The target was a type II toxin-antitoxin system PemK/MazF family toxin from Alphaproteobacteria.

Target sequence: MPTSEPAIRQWDVVVLPFPYADRLAEKRRPAVVVSKADLAHDHGIVWVAMITSTMNAGWSCDIPLADGPETGLTAPSVIRPWKLATVDVGRIVRIAGRIRRDEAAKLSEALASVI

Starting minibinder sequence: MREIVREFVERLVELARESRGDPEKVREFFVLGTEMYNEIGEFLAEAPDSEALKELAKLALKLAVTFAETKDVEEAIRLLREIDELAERIEREQ

Predicted complex (target, then binder):
């Protein structure tokens, strides 16, 4: 069993394969894990919020993310908290980093104190 | 919008009732609940200032997380009832 339990934590920046076979065969997407570790441990899935570049931003609910070594992102980016995906833990390619504490607080607030 | 949410609610009630002792049904509930949340998000994208749609989305998210953690069927049905009632109210007021 590779690292299905303790390696994936809420607020990790993970790299996922493209969800469908597309014309871009090596496309990989970054995402932020928003689920607590219990979900992965108990059910083998995580909730992620998809990350896109600020050049595609324009939605009023977007939350900015800084690039750099802490997040592992190569360009300034945004998260859309109203578009979540359920992802099997085994499909995660790697952990690229973690979002910053203030970014996590904004995302947690956008998902409403329910999480 | 109301009819879409109501269809999700009906299916989720059935999954919650079937989930006792069945971890695959709990997983199906979580997946379907996430789909409902995303559908509400699409309505919210068209009306981003709607506090009522934001509240509906929050209830849908709470439902999925709470059931995955507790597997409490009675609580899931209570939350699903709240979701259905709020969706009906939103439709009537718009």
């Amino acid at each position: 069993m590779p690292t299905s339990e303790p390696a994936i934590r809420q607020w990790d920046v993970v790299v996922l394969p493209f969800p469908y076979a597309d014309r871009l065969a090596e496309k990989r997407r970054p995402a932020v894990v928003v689920s607590k570790a219990d979900l992965a441990h108990d059910h083998g899935i995580v909730w992620v919020a998809m990350i896109t570049s600020t050049m595609n931003a324009g939605w009023s609910c977007d939350i900015p993310l800084a690039d750099g070594p802490e997040t592992g992102l190569t360009a300034p980016s945004v998260i859309r908290p109203w578009k979540l995906a359920t992802v099997d833990v085994g499909r995660i390619v790697r952990i690229a980093g973690r979002i910053r504490r203030d970014e996590a607080a904004k995302l947690s607030e956008a998902l409403a104190s329910v999480i | 919008m109301r009819e879409i949410v109501r269809e999700f609610v009906e299916r989720l009630v059935e999954l919650a009732r079937e989930s006792r002792g069945d971890p695959e049904k709990v997983r199906e509930f979580f997946v379907l609940g996430t789909e409902m949340y995303n559908e509400i998000g699409e309505f919210l994208a068209e009306a981003p200032d709607s506090e009522a749609l934001k509240e509906l989305a929050k209830l849908a998210l709470k439902l999925a997380v709470t059931f995955a953690e507790t597997k409490d069927v009675e609580e899931a049905i209570r939350l699903l009832r709240e979701i259905d009632e709020l969706a009906e109210r939103i439709e009537r007021e718009q």

All structures were computed models of the target–binder complex, and all binding outcomes were predictions drawn from them rather than measurements.

The first trial, p.Arg27Glu, gave a poorer predicted binder than the starting design, which remained the incumbent. Arg27, in the binder's second helix, had formed a salt bridge with target Asp88 and a hydrogen bond to the backbone of target His43. The variant could not be placed reliably, but a carboxylate would be expected to repel Asp88 and could not donate that hydrogen bond.

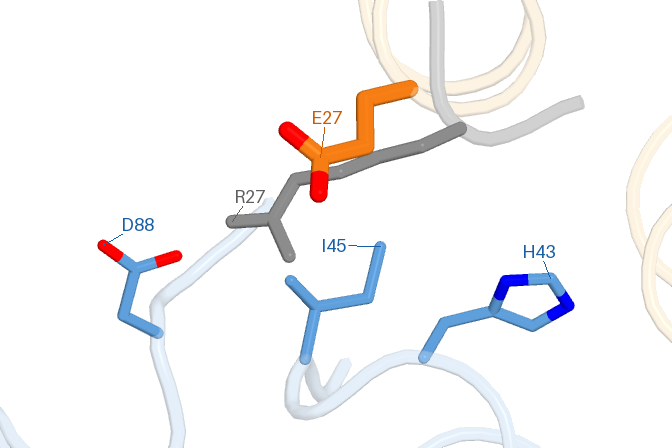
The p.Arg27Glu site with target His43, Ile45 and Asp88, showing the old side chain in gray, the new one in orange and target residues in blue. In every panel, a dashed line is a polar contact in that particular model; the text follows the consensus of the predictions, so the two can differ.

With p.Leu61Glu, predicted binding was much weaker, and the replacement was dropped. Leu61, in the binder's third helix, had rested against target Trp47, Leu111 and Ile115. No dependable model of the new complex emerged, although burying a charge among these nonpolar side chains was probably costly.

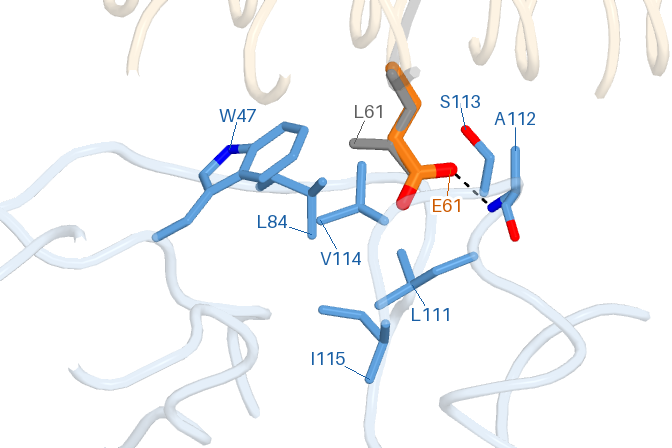
The p.Leu61Glu site with target Trp47, Leu84 and Leu111 through Ile115.

The replacement p.Lys58Arg left predicted binding essentially unchanged and was not kept. In the third helix, lysine had lain against target Ala112, which arginine only grazed. Both side chains are long and positively charged, and the closeness of this contact appeared to matter little.

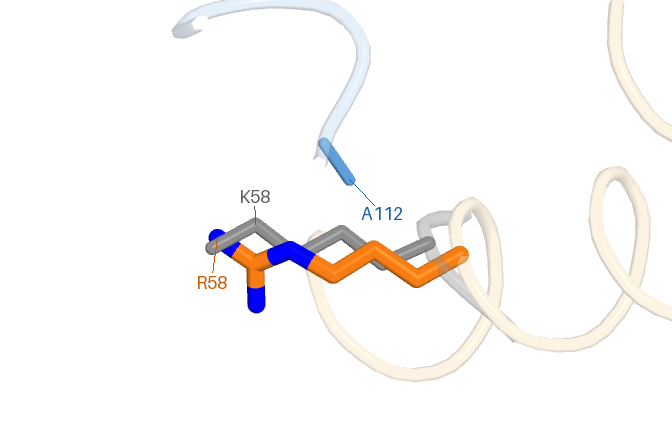
The p.Lys58Arg site beside target Ala112.

The pair p.Asn38Tyr/p.Ala45Lys produced a far poorer predicted binder and was discarded. In the second helix, Asn38 had hydrogen-bonded to the backbone of target Leu84, and Ala45 had touched target Trp59. Either larger side chain might have crowded the interface, but the variant's placement was uncertain and the two effects could not be separated.

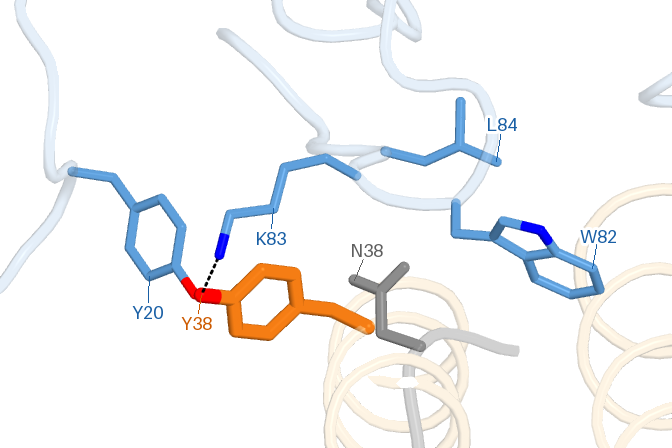
The p.Asn38Tyr site with target Tyr20, Trp82, Lys83 and Leu84.

Predicted binding was much stronger with p.Tyr37Leu, and this design became the incumbent. Leucine, in the second helix, preserved the nonpolar contacts with target Trp82 and Leu84 but gave up tyrosine's hydrogen bond to the backbone of target Pro81. Elsewhere, binder Phe30 traded target Leu39 for His43 and gained a backbone hydrogen bond to Thr86, while binder Thr34 reached target Ala85. Binder Arg27 lost its salt bridge and hydrogen bond. The benefit may therefore have come from a reseating of the helix as a whole.

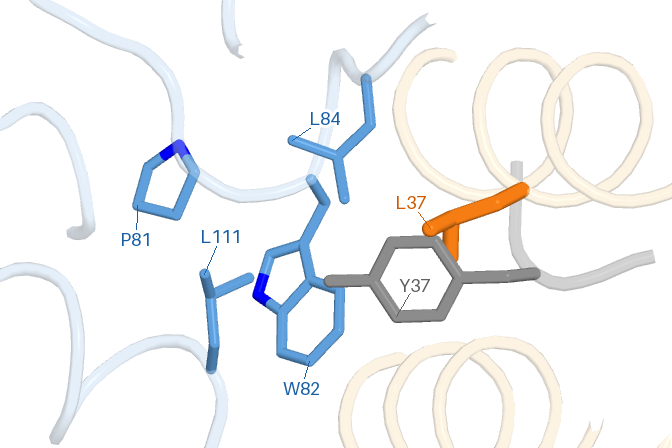
The p.Tyr37Leu site with target Pro81, Trp82, Leu84 and Leu111.

The next trial, p.Phe30Ser, yielded a much poorer predicted binder, so phenylalanine stayed. Its ring had projected from the second helix against target His43, Ile45 and Trp47. Serine kept the backbone hydrogen bond to target Thr86 and added hydrogen bonds to Trp47 and Thr86, but these apparently could not compensate for the lost nonpolar surface. Binder Ala64 also lost touch with target Trp47.

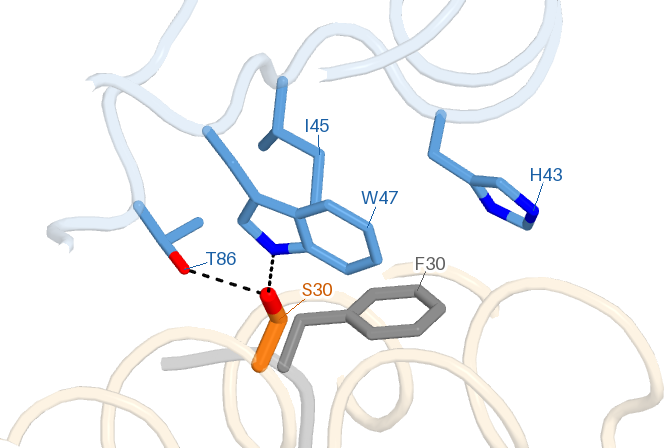
The p.Phe30Ser site with target His43, Ile45, Trp47 and Thr86.

Under p.Val65His/p.Ala68Gly, predicted binding was far weaker, and neither replacement was retained. Both third-helix residues had contacted target Trp47, with Val65 also meeting target Val114. Histidine only brushed Trp47, and glycine made no lasting contact. Poorer coverage of the tryptophan was a plausible cause, as was glycine's tendency to destabilize helices, but neither replacement could be singled out.

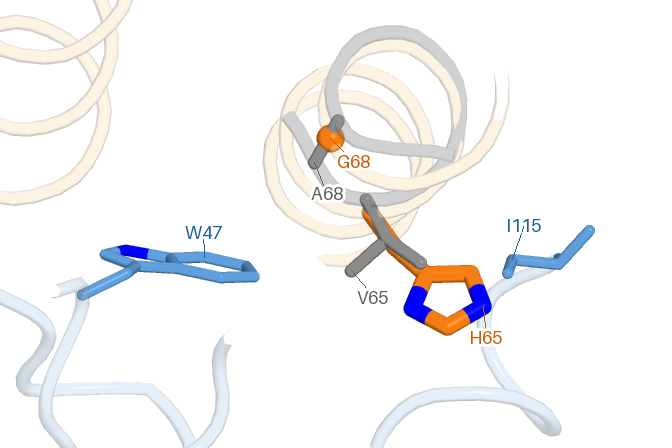
The p.Val65His/p.Ala68Gly sites with target Trp47 and Ile115, the old binder superposed on the new pose.

The combination p.Lys54Arg/p.Ala64Leu made a better predicted binder and was carried forward as the incumbent. Position 54, in the third helix, had no persistent target contact with either side chain. Further along that helix, leucine took over alanine's contact with target Trp47, offering the indole ring a larger hydrophobic surface. Binder Lys58 also reached target Val114, while binder Ala68 left Trp47. The contacts pointed toward Leu64, although the pairing prevented firm attribution.

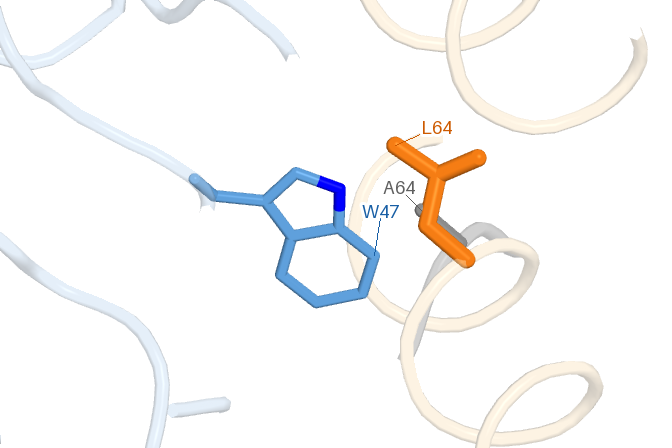
The p.Ala64Leu site beside target Trp47.

Restoring tyrosine through p.Leu37Tyr made predicted binding stronger, and the resulting design took over as the incumbent. Tyr37 kept the contacts with target Trp82 and Leu84, lay against target Pro81 and recovered the hydrogen bond to its backbone. Binder Glu42 reached target Trp59 and binder Val65 reached target Ile115, while binder Ala57 and Leu61 lost Trp82. Leucine had been strongly preferred before Arg54 and Leu64 were present, so the choice here seemed to depend on the surrounding interface, and the hydrogen bond alone could not explain both results.

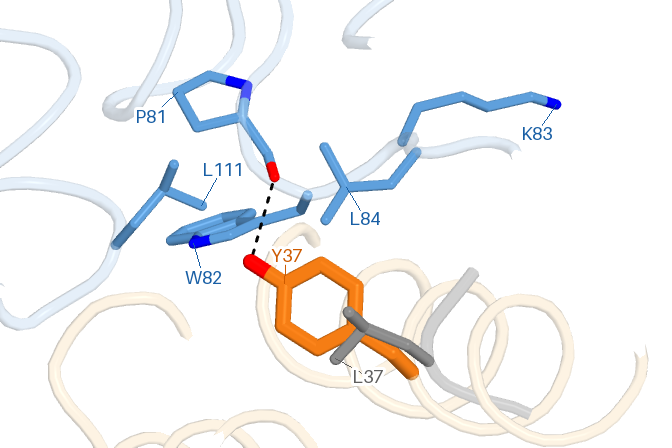
The p.Leu37Tyr site with target Pro81, Trp82, Lys83, Leu84 and Leu111.

A poorer predicted binder resulted from p.Tyr37Thr, and tyrosine was retained. Threonine touched only target Trp82, losing Leu84 and Pro81 along with the backbone hydrogen bond. The recently gained contacts of binder Glu42 and Val65 also disappeared. Tyrosine and leucine had both spanned Trp82 and Leu84, whereas threonine was probably too short.

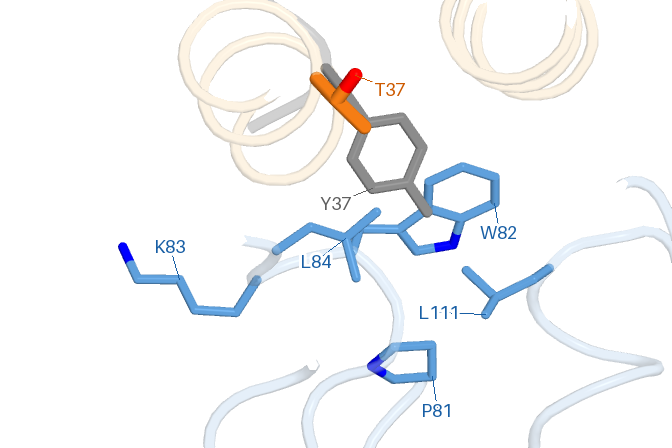
The p.Tyr37Thr site with target Pro81, Trp82, Lys83, Leu84 and Leu111.

For p.Phe30Gly/p.Ala45Gly, predicted binding was much weaker, and the incumbent stood. Binder Gly30 kept the backbone hydrogen bond to target Thr86 but none of the ring's contacts with His43, Ile45, Trp47 and Thr86. Binder Gly45 scarcely reached target Trp59. The earlier serine result suggested that losing the ring could account for much of this, although a contribution from position 45, or from two glycines loosening one helix, remained possible.

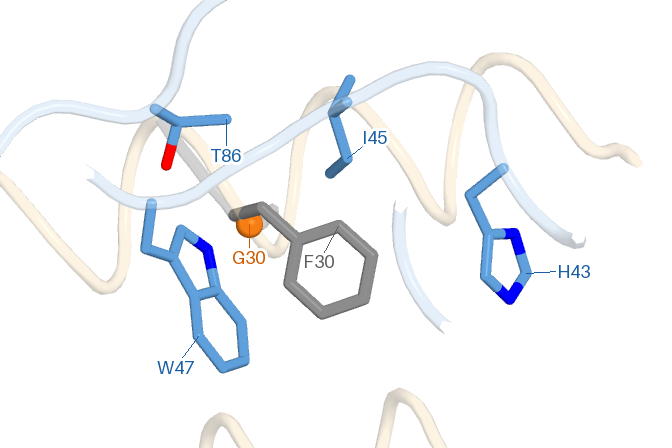
The p.Phe30Gly site with target His43, Ile45, Trp47 and Thr86.

The p.Ala57Leu variant was a better predicted binder and became the incumbent. Alanine at this third-helix position had no longer held any consistent target contact, whereas leucine extended to target Trp82. Binder Arg54 came to rest on the same tryptophan. The longer nonpolar side chain probably filled a gap beside the indole while still suiting the helix.

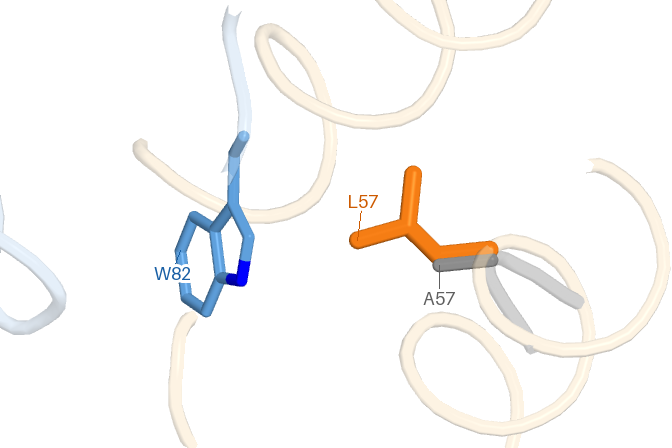
The p.Ala57Leu site beside target Trp82.

With p.Gly41Phe/p.Leu61Tyr, the design was a far poorer predicted binder and was set aside. In the second helix, Phe41 engaged target Trp59 and Trp82, which glycine had only skimmed. Binder Tyr61 kept target Ile115 and met Leu84, but lost leucine's contacts with Leu111 and Val114. Binder Tyr37 also lost its hydrogen bond to target Pro81, and the contacts of binder Thr34 with target Ala85 and binder Glu42 with target Trp59 were broken. Either added ring, or both, may have pushed the helices out of position.

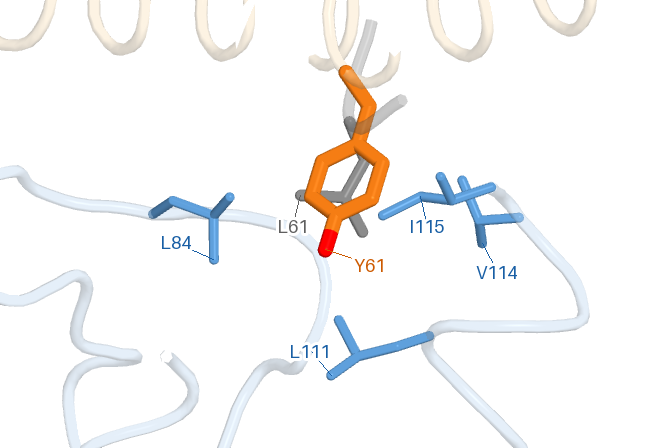
The p.Leu61Tyr site with target Leu84, Leu111, Val114 and Ile115.

Predicted binding hardly moved with p.Glu35Asp/p.Arg54Lys, and the pair was not adopted. Neither acidic residue at position 35, in the second helix, engaged the target consistently. Binder Lys54 lacked arginine's contact with target Trp82, suggesting that this contact contributed little. Both replacements conserved charge.

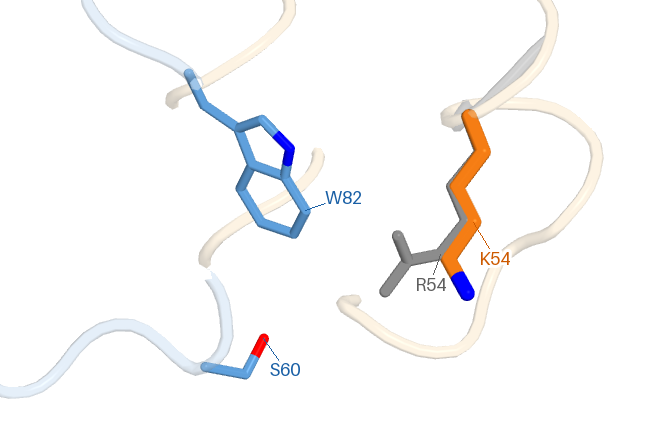
The p.Arg54Lys site with target Ser60 and Trp82.

The replacement p.Leu57Met gave a comparable predicted binder, so leucine remained. Methionine lay against target Trp82 as leucine had. Together with the alanine result, this suggested that the position needed hydrophobic reach more than a particular shape.

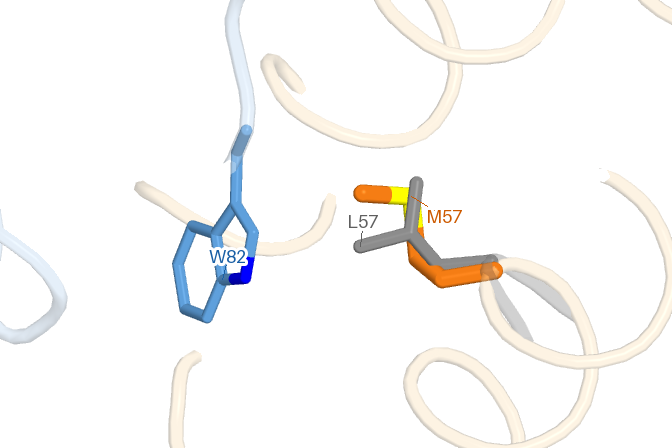
The p.Leu57Met site beside target Trp82.

After p.Arg54Ile, predicted binding was about the same, and the incumbent was unchanged. Isoleucine did not maintain the contact with target Trp82, and binder Lys58 lost target Val114. Position 54 thus appeared to need neither that contact nor a positive charge, which indirectly supported Leu64 as the source of the earlier paired gain.

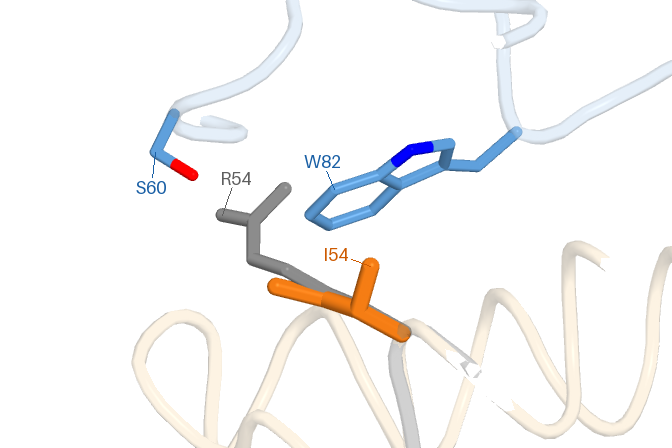
The p.Arg54Ile site with target Ser60 and Trp82.

No appreciable change in predicted binding followed p.Pro48Val, which was not kept. Proline, in the loop between the binder's second and third helices, had only a glancing contact with target Ser60, and valine had no stable one. Binder Ala45 gained a contact with target Trp82, but the loop position itself seemed peripheral.

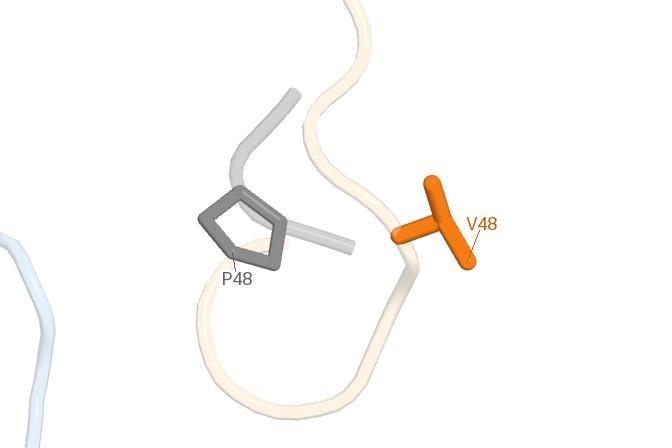
The p.Pro48Val site, with the old binder superposed on the new pose and no target residue near enough to be drawn.

The p.Thr34Tyr design was a much poorer predicted binder and was rejected. Threonine, in the second helix, had sat against target Ala85 and hydrogen-bonded to target Thr86. Tyrosine kept Ala85 and reached Trp47 and Leu84, but forfeited the hydrogen bond. Binder Phe30 and Ala68 both lost their interactions with target His43, although binder Lys71 gained a hydrogen bond to it. The ring was probably too bulky for a position so close to the target's strand.

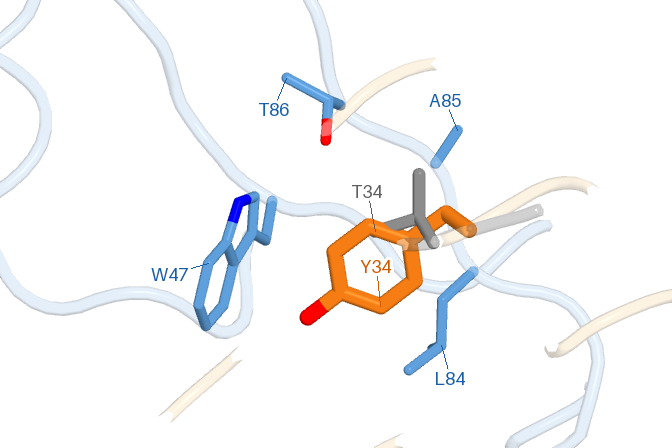
The p.Thr34Tyr site with target Trp47, Leu84, Ala85 and Thr86.

With p.Asn38Ser, predicted binding was effectively unaltered, and asparagine was retained. Serine reproduced both the contact with target Lys83 and the hydrogen bond to the backbone of target Leu84, while binder Thr34 added contacts with target Trp47 and the Thr86 backbone. Either small polar side chain seemed able to serve here.

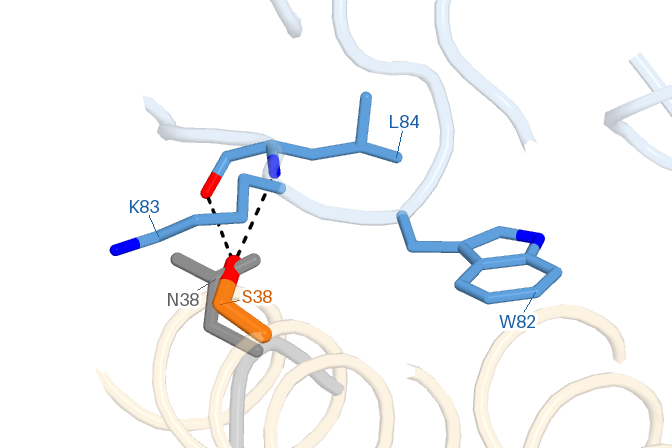
The p.Asn38Ser site with target Trp82, Lys83 and Leu84.

The best design overall carried p.Lys54Arg/p.Ala57Leu/p.Ala64Leu, with position 37 returned to its original tyrosine. It was a far better predicted binder than the starting design, and its interface was modeled with confidence.

Final sequence: MREIVREFVERLVELARESRGDPEKVREFFVLGTEMYNEIGEFLAEAPDSEALRELLKLALKLLVTFAETKDVEEAIRLLREIDELAERIEREQ

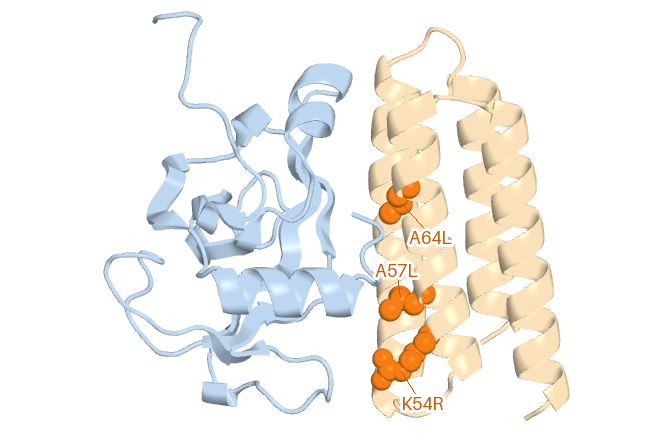
The final complex, with the target in pale blue, the binder in pale orange and side chains differing from the start as orange spheres.

Taken together, the predictions favored hydrophobic coverage of target Trp47 and Trp82 by the binder's second and third helices. In the second helix, they favored phenylalanine at position 30, against target His43, Ile45 and Trp47. Position 37 suited a side chain long enough to span target Trp82 and Leu84, with tyrosine preferred to leucine once Arg54 and Leu64 were present. Along the target's Leu84–Thr86 strand, small hydrogen-bonding residues fitted: threonine at binder position 34 and asparagine or serine at 38.

In the third helix, the predictions favored leucine or methionine at position 57 against target Trp82, and leucine at 61 against target Leu111, Val114 and Ile115. On evidence from paired replacements, they also favored Leu64, Val65 and Ala68 around target Trp47. Binder positions 35, 48, 54 and 58 tolerated the alternatives tried.

Predicted binding was weaker with glutamate at binder position 27 or 61, a small residue at 30, threonine at 37 or tyrosine at 34. It was also weaker with pairs that introduced glycine into the contacting helices or added bulk at 38 and 45 or at 41 and 61. Added size appeared useful where there was a gap to fill beside a target tryptophan, and harmful where the binder already fitted closely.